# Changing a nanobody against a Veronia rhodanese domain

The target is a rhodanese domain-containing protein from Veronia.

Target sequence: MLLTSNEIVEKAKVRIKEVDAQDFLLNMDKYVVIDVREKNELDDGYIDGSVHIPRGTLEMNILKLLSDTLKVTNIEHQPIMLYCRTGARSALSADALQGMGFKEVYSLAGGFKKWQELDYPTVSKK

Starting nanobody, numbered sequentially rather than by an antibody scheme: QVQLVETGGGLVQTGGSLRLSCKASGRTSSILPVGWFRQAPGKERDFVAKIHWEIGLPTYADSVKGRFTISRDNASNMVYLLMNNLKPEDTAVYYCAAAAFRYVDGIGGLPEYYWGQGTQVTVSS

The two are predicted to dock like this:
Amino acid sequence: MLLTSNEIVEKAKVRIKEVDAQDFLLNMDKYVVIDVREKNELDDGYIDGSVHIPRGTLEMNILKLLSDTLKVTNIEHQPIMLYCRTGARSALSADALQGMGFKEVYSLAGGFKKWQELDYPTVSKK
Amino acid sequence: QVQLVETGGGLVQTGGSLRLSCKASGRTSSILPVGWFRQAPGKERDFVAKIHWEIGLPTYADSVKGRFTISRDNASNMVYLLMNNLKPEDTAVYYCAAAAFRYVDGIGGLPEYYWGQGTQVTVSS
């Protein structure tokens, strides 16, 4: 029997940790922040300091990012905040990274949409 | 990347007040915190207070709540620590500290803390 996308997202949310936008903002300095949206979605803005890795290539690129680019020393325990537009893709992403063995993986509840609704700061590529 | 310069330290009697100032220059981010730490002789550096540039939400160590007030002025990139009802145990070097992204090839990723040189506060009995 096939599951809907909503069903797999809700199953992932039971297994992963979500953080609301205010708690995330208060603790921003703890996280490597990853934007898993598609490239064209960044035209509407993004969270400063985030690293862009589209959902479809996340698992293949995350270790190289943390080890080679960011030089993180304790990768397994580095807090990672994942976000997308609404929190669906990032919940699935957090579930996938937990399956790889990451111990401190979080998804931004409500995604970039909620961040914008709260009028929190964004940056633009322009 | 970020430079921080503290002023306002000095000698003050128990019960007195001081205001510390910190000028931040360089690339800061409004979503990251800035604040104050202190180091007493023979002790490790302890958190005092922090505030976010954009939303202005302060956080204080329990030992200073009700006595110290952190504030910021975004137009001048200044952070202030108003210290009232000072006690001898507040004697320390006070450091301004700011989190900022260290961009590598345009990738921010992980913020780092930057520190000022410190300013001495001495509270006499």

Every structure and effect here is predicted, and none comes from a binding measurement.

## Y103->G + G108->L

Would you keep the Y103->G + G108->L variant or drop it? Drop it; predicted binding suffers. In CDR3, Y103 hydrogen-bonds to target D48, which glycine cannot do, while the new leucine only grazes the target. The backbone hydrogen bond from binder G109 to target G49 also disappears. Either change could be responsible.

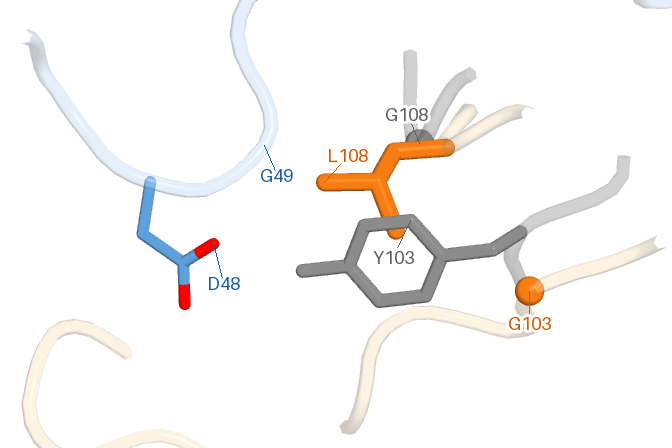
Y103->G + G108->L near target D48 and G49, with old side chains gray, new ones orange and target residues blue. The close-ups each come from a single predicted structure, whose polar contacts are dashed; the description keeps to bonds found in a majority of the models.

## I55->L

What does I55->L do to affinity for the target? It raises it in the model, giving a new working design. Both side chains at this CDR2 position rest against target L25. Farther off, binder R102 and G108 gain hydrogen bonds to the backbones of target L70 and S50, so leucine's different branching may let the binder settle better.

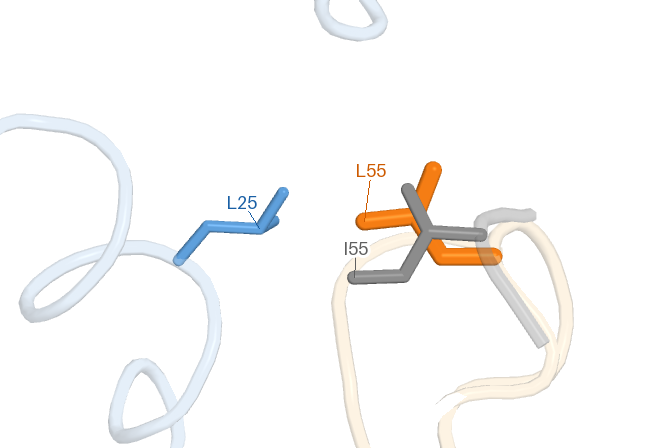
I55->L beside target L25.

## E54->R

Does E54->R make this binder stickier? No, it is predicted to be far less sticky, and we discard it. CDR2's E54 lies against target P121, but the arginine variant finds no reliable placement. Reversed charge or extra length may be the trouble; that contact alone cannot tell us.

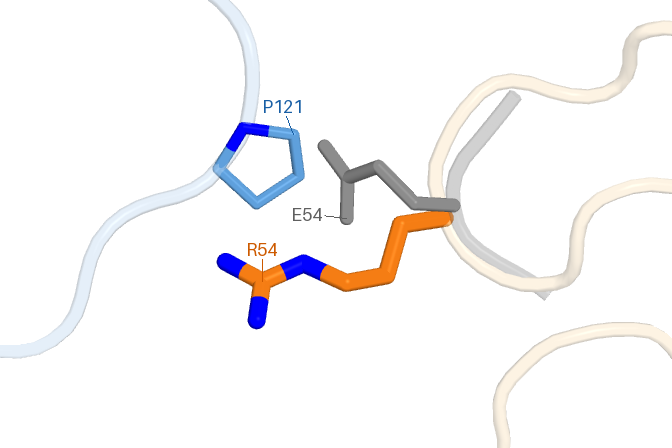
E54->R beside target P121.

## P111->A

Which direction does affinity move with P111->A? Nowhere, by the prediction, so proline stays. Alanine preserves this CDR3 position's contact with target D29, suggesting the ring is dispensable. Binder G108 loses its bond to target S50 while binder I107 gains contacts, with no net effect.

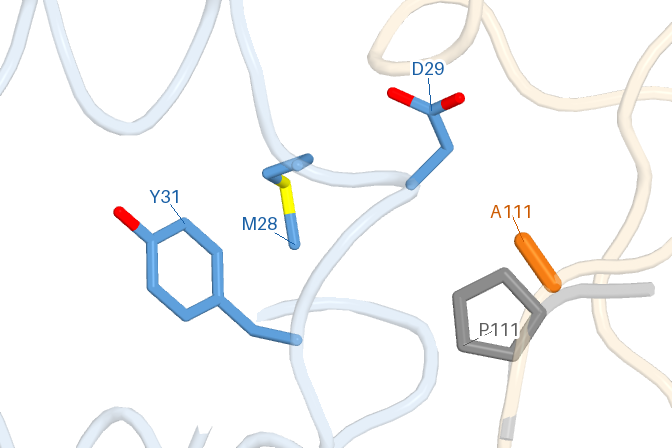
P111->A near target M28, D29 and Y31.

## K50->T

Would you keep K50->T or drop it? Drop it; computed binding suffers badly. In CDR2, K50 forms a salt bridge with target D29. Threonine is short and uncharged, and the variant has no trustworthy docked position, which suggests the charge pair anchors the binder.

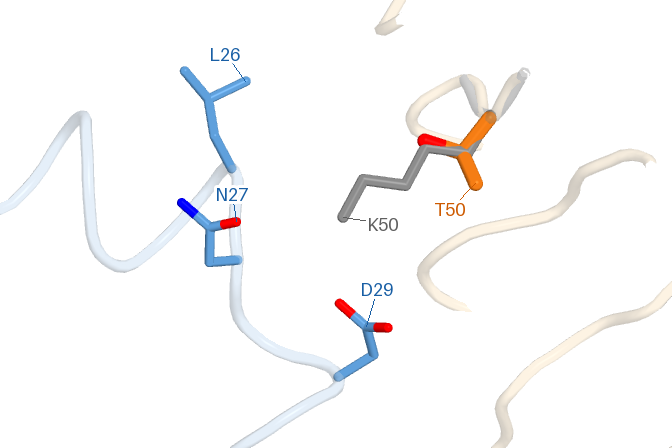
K50->T, overlaid on the earlier design's pose, near target L26, N27 and D29.

## G109->I

What does G109->I do to affinity? It lowers the predicted affinity sharply, so glycine remains. This CDR3 residue bonds backbone to backbone with target G49, and with isoleucine no convincing complex emerges. So close an approach probably leaves no room for a branched side chain.

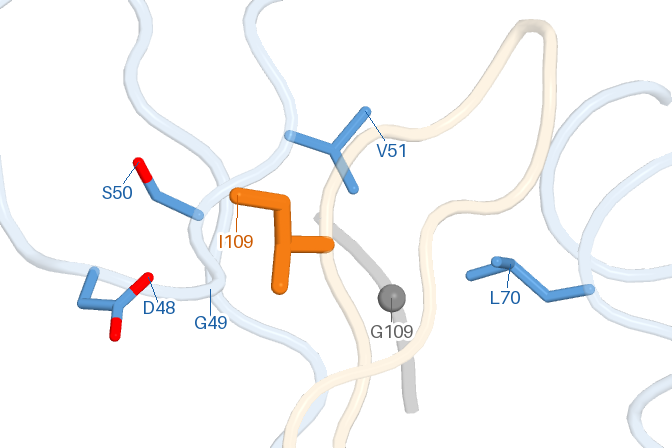
G109->I, overlaid on the earlier design's pose, near target D48, G49, S50, V51 and L70.

## R102->Y

Does R102->Y make the binder stickier? No, less sticky in the model, and we leave it behind. Arginine reaches from CDR3 to hydrogen-bond with the backbone of target L70, whereas tyrosine makes no lasting contact. A long, flexible hydrogen-bond donor seems to suit this spot.

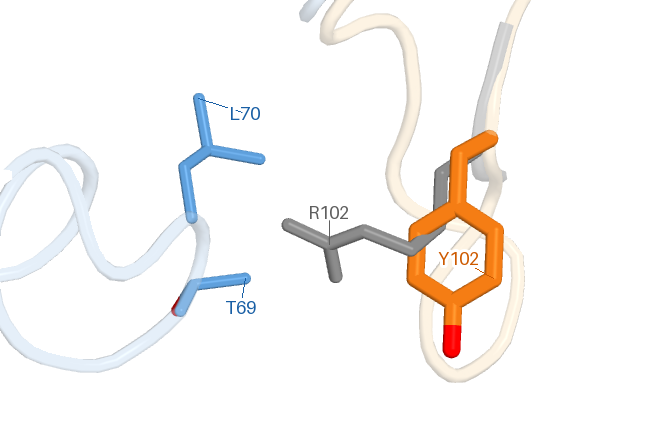
R102->Y near target T69 and L70.

## P33->F + Y113->W

Which way does affinity move with P33->F + Y113->W? Upward, the model says, and both changes enter the working design. In CDR1, proline touches only target D29, while phenylalanine also reaches the hydrophobic target L26. In CDR3, tryptophan stays against D29 but gives up tyrosine's hydrogen bond to it.

Binder S29 and I31 lose contacts, while binder L55 gains target P121. New nonpolar contact may outweigh the losses, but this round cannot divide the credit.

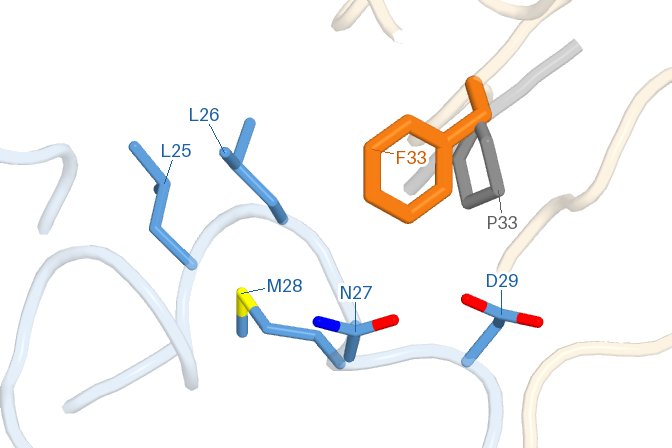
P33->F near target L25, L26, N27, M28 and D29.

## L110->V

Would you keep L110->V or drop it? Keep it; modelled binding improves, and this becomes the working design. Leucine in CDR3 lies against target K30 and Y31, whereas valine meets target L70. Binder R102 recovers its bond to L70, which had lapsed, and binder F33 reaches target M28. The smaller side chain plausibly lets the loop sit more snugly.

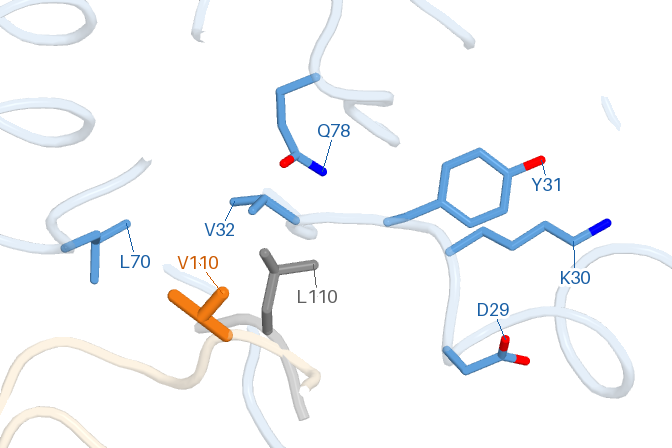
L110->V among target D29, K30, Y31, V32, L70 and Q78.

## T59->W

What does T59->W do to affinity? It lowers it in the prediction, so threonine stays. Threonine in CDR2 only brushes target L26, and tryptophan makes full contact. But binder L57 loses L26, and binder F33 loses target M28. The large ring appears to displace useful neighbors.

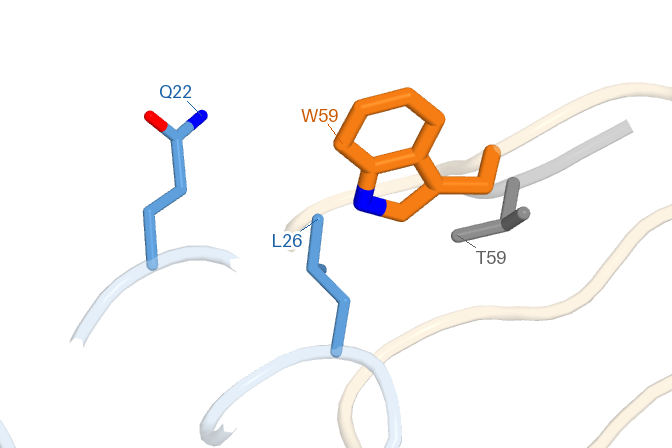
T59->W near target Q22 and L26.

## L57->I

Does L57->I make the binder stickier? No, it is computed to be about equally sticky, and we retain leucine. Both isomers at this CDR2 position lean on target L26 and no other contacts shift, so either hydrophobic shape seems adequate.

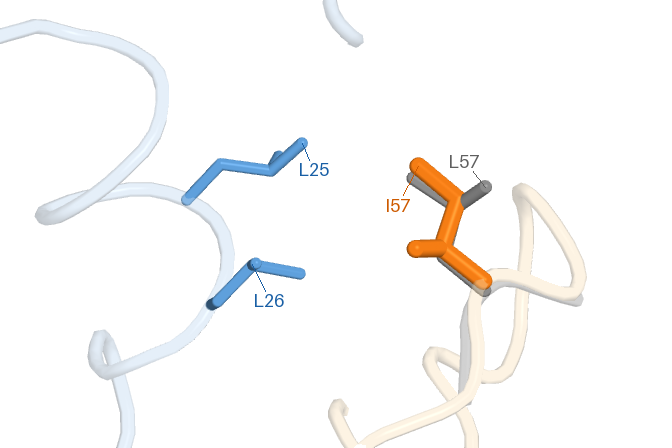
L57->I near target L25 and L26.

## F101->L + R102->N

Which direction does affinity move with F101->L + R102->N? Downward, as modelled, so neither is adopted. Leucine preserves phenylalanine's contacts with target D48 and G49, but the short asparagine loses arginine's bond to target L70. That echoes R102->Y and casts suspicion on position 102, although these CDR3 changes are not separated here.

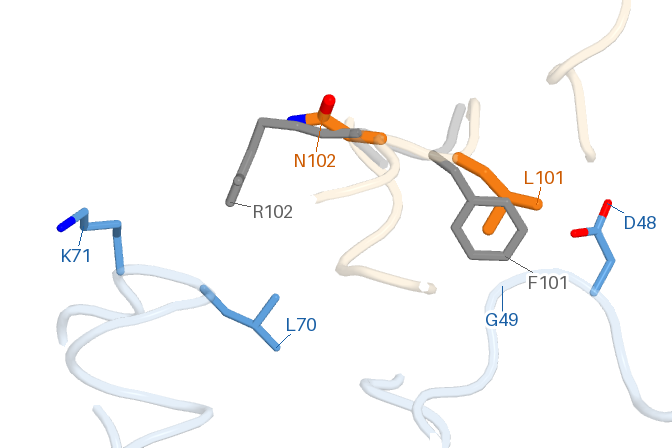
F101->L + R102->N near target D48, G49, L70 and K71.

## F33->P

Would you keep F33->P or drop it? Drop it; expected binding suffers. Restoring proline in CDR1 preserves contact with target D29 but gives up target L26 and M28, and binder E54 and L55 leave target P121. Because W113 remains, this round isolates a benefit from phenylalanine, probably its cover of the hydrophobic patch.

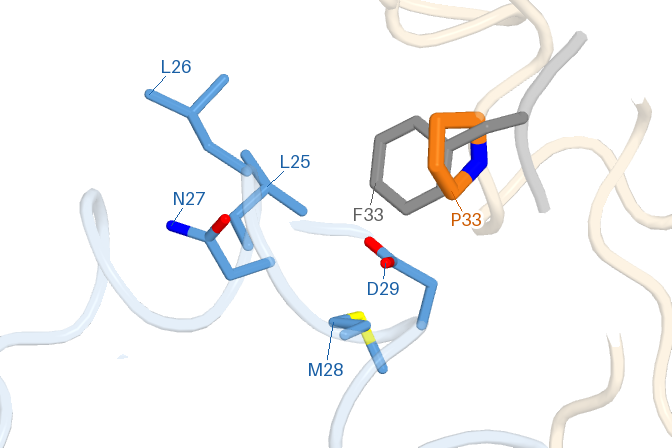
F33->P near target L25, L26, N27, M28 and D29.

## L32->R + V110->P

What does L32->R + V110->P do to affinity? It lowers the computed affinity greatly, and we discard both. CDR1 position 32 trades contact with target M28 for a salt bridge to target D48, while CDR3 position 110 shifts from target L70 to V32. Binder G109 loses its bond to target G49. Proline may distort the neighboring backbone, but the arginine could also be to blame.

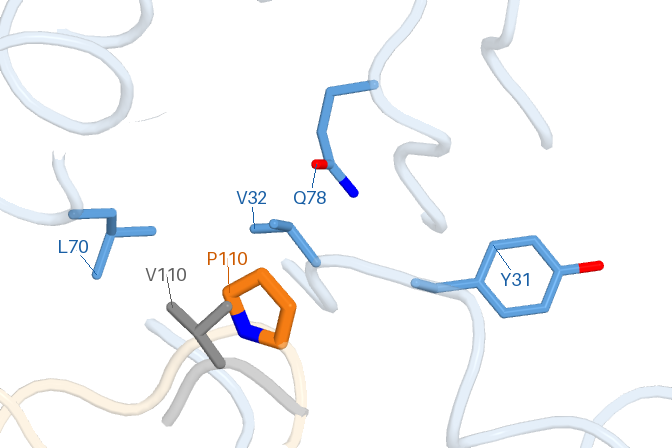
V110->P near target Y31, V32, L70 and Q78.

## F101->R

Does F101->R make the binder stickier? No, the prediction is less sticky, so phenylalanine stays. Arginine gains a salt bridge to target D48 but loses phenylalanine's contact with target G49. Binder R102 and G109 also lose their bonds to the target backbone. The new charge pair seems to pull CDR3 out of a better arrangement.

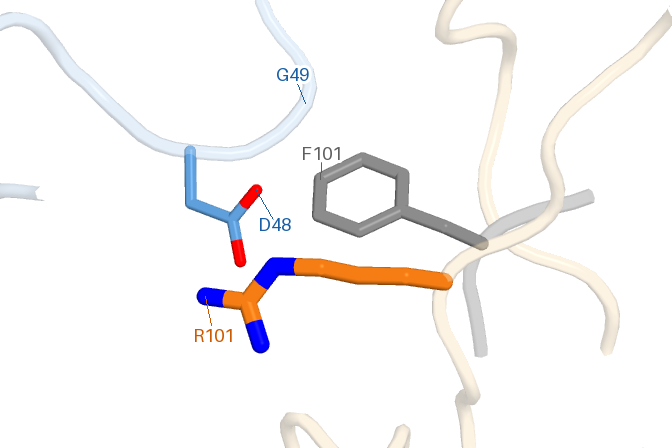
F101->R near target D48 and G49.

## What does this target want from a binder?

The best design is the working design from the L110->V round, carrying P33->F, I55->L, L110->V and Y113->W. It is predicted to bind far better than the start, with a confidently modelled interface.

Final nanobody: QVQLVETGGGLVQTGGSLRLSCKASGRTSSILFVGWFRQAPGKERDFVAKIHWELGLPTYADSVKGRFTISRDNASNMVYLLMNNLKPEDTAVYYCAAAAFRYVDGIGGVPEWYWGQGTQVTVSS

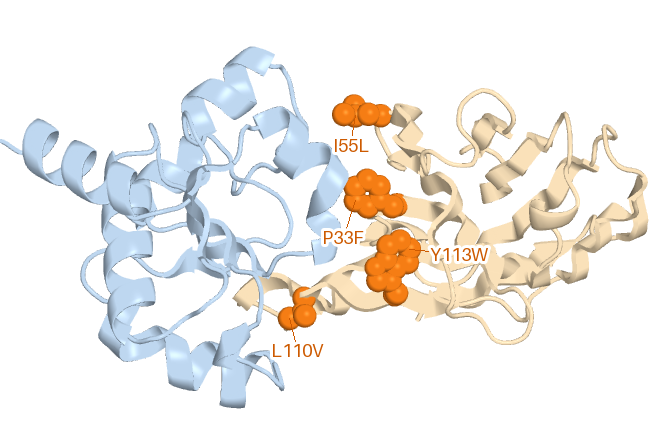
The final complex, with the target pale blue, the binder pale orange and side chains that differ from the start as orange spheres.

The predictions favor hydrophobic cover over target L25, L26 and M28, supplied by phenylalanine at binder position 33, leucine at 55, and leucine or isoleucine at 57. Beside that patch, they favor lysine at 50 to pair with target D29, and glutamate over arginine at 54.

In CDR3, they favor glycine at 109 against the backbone of target G49, arginine at 102 reaching the backbone of target L70, and a compact valine at 110. F101 and Y103 by target D48 look worth retaining, though Y103 is never changed alone. Position 111 accepts proline or alanine, and W113's own contribution is unresolved.

The predictions argue against bulk at 59 or 109, and against gaining a salt bridge to target D48 at the expense of the backbone bond between binder G109 and target G49.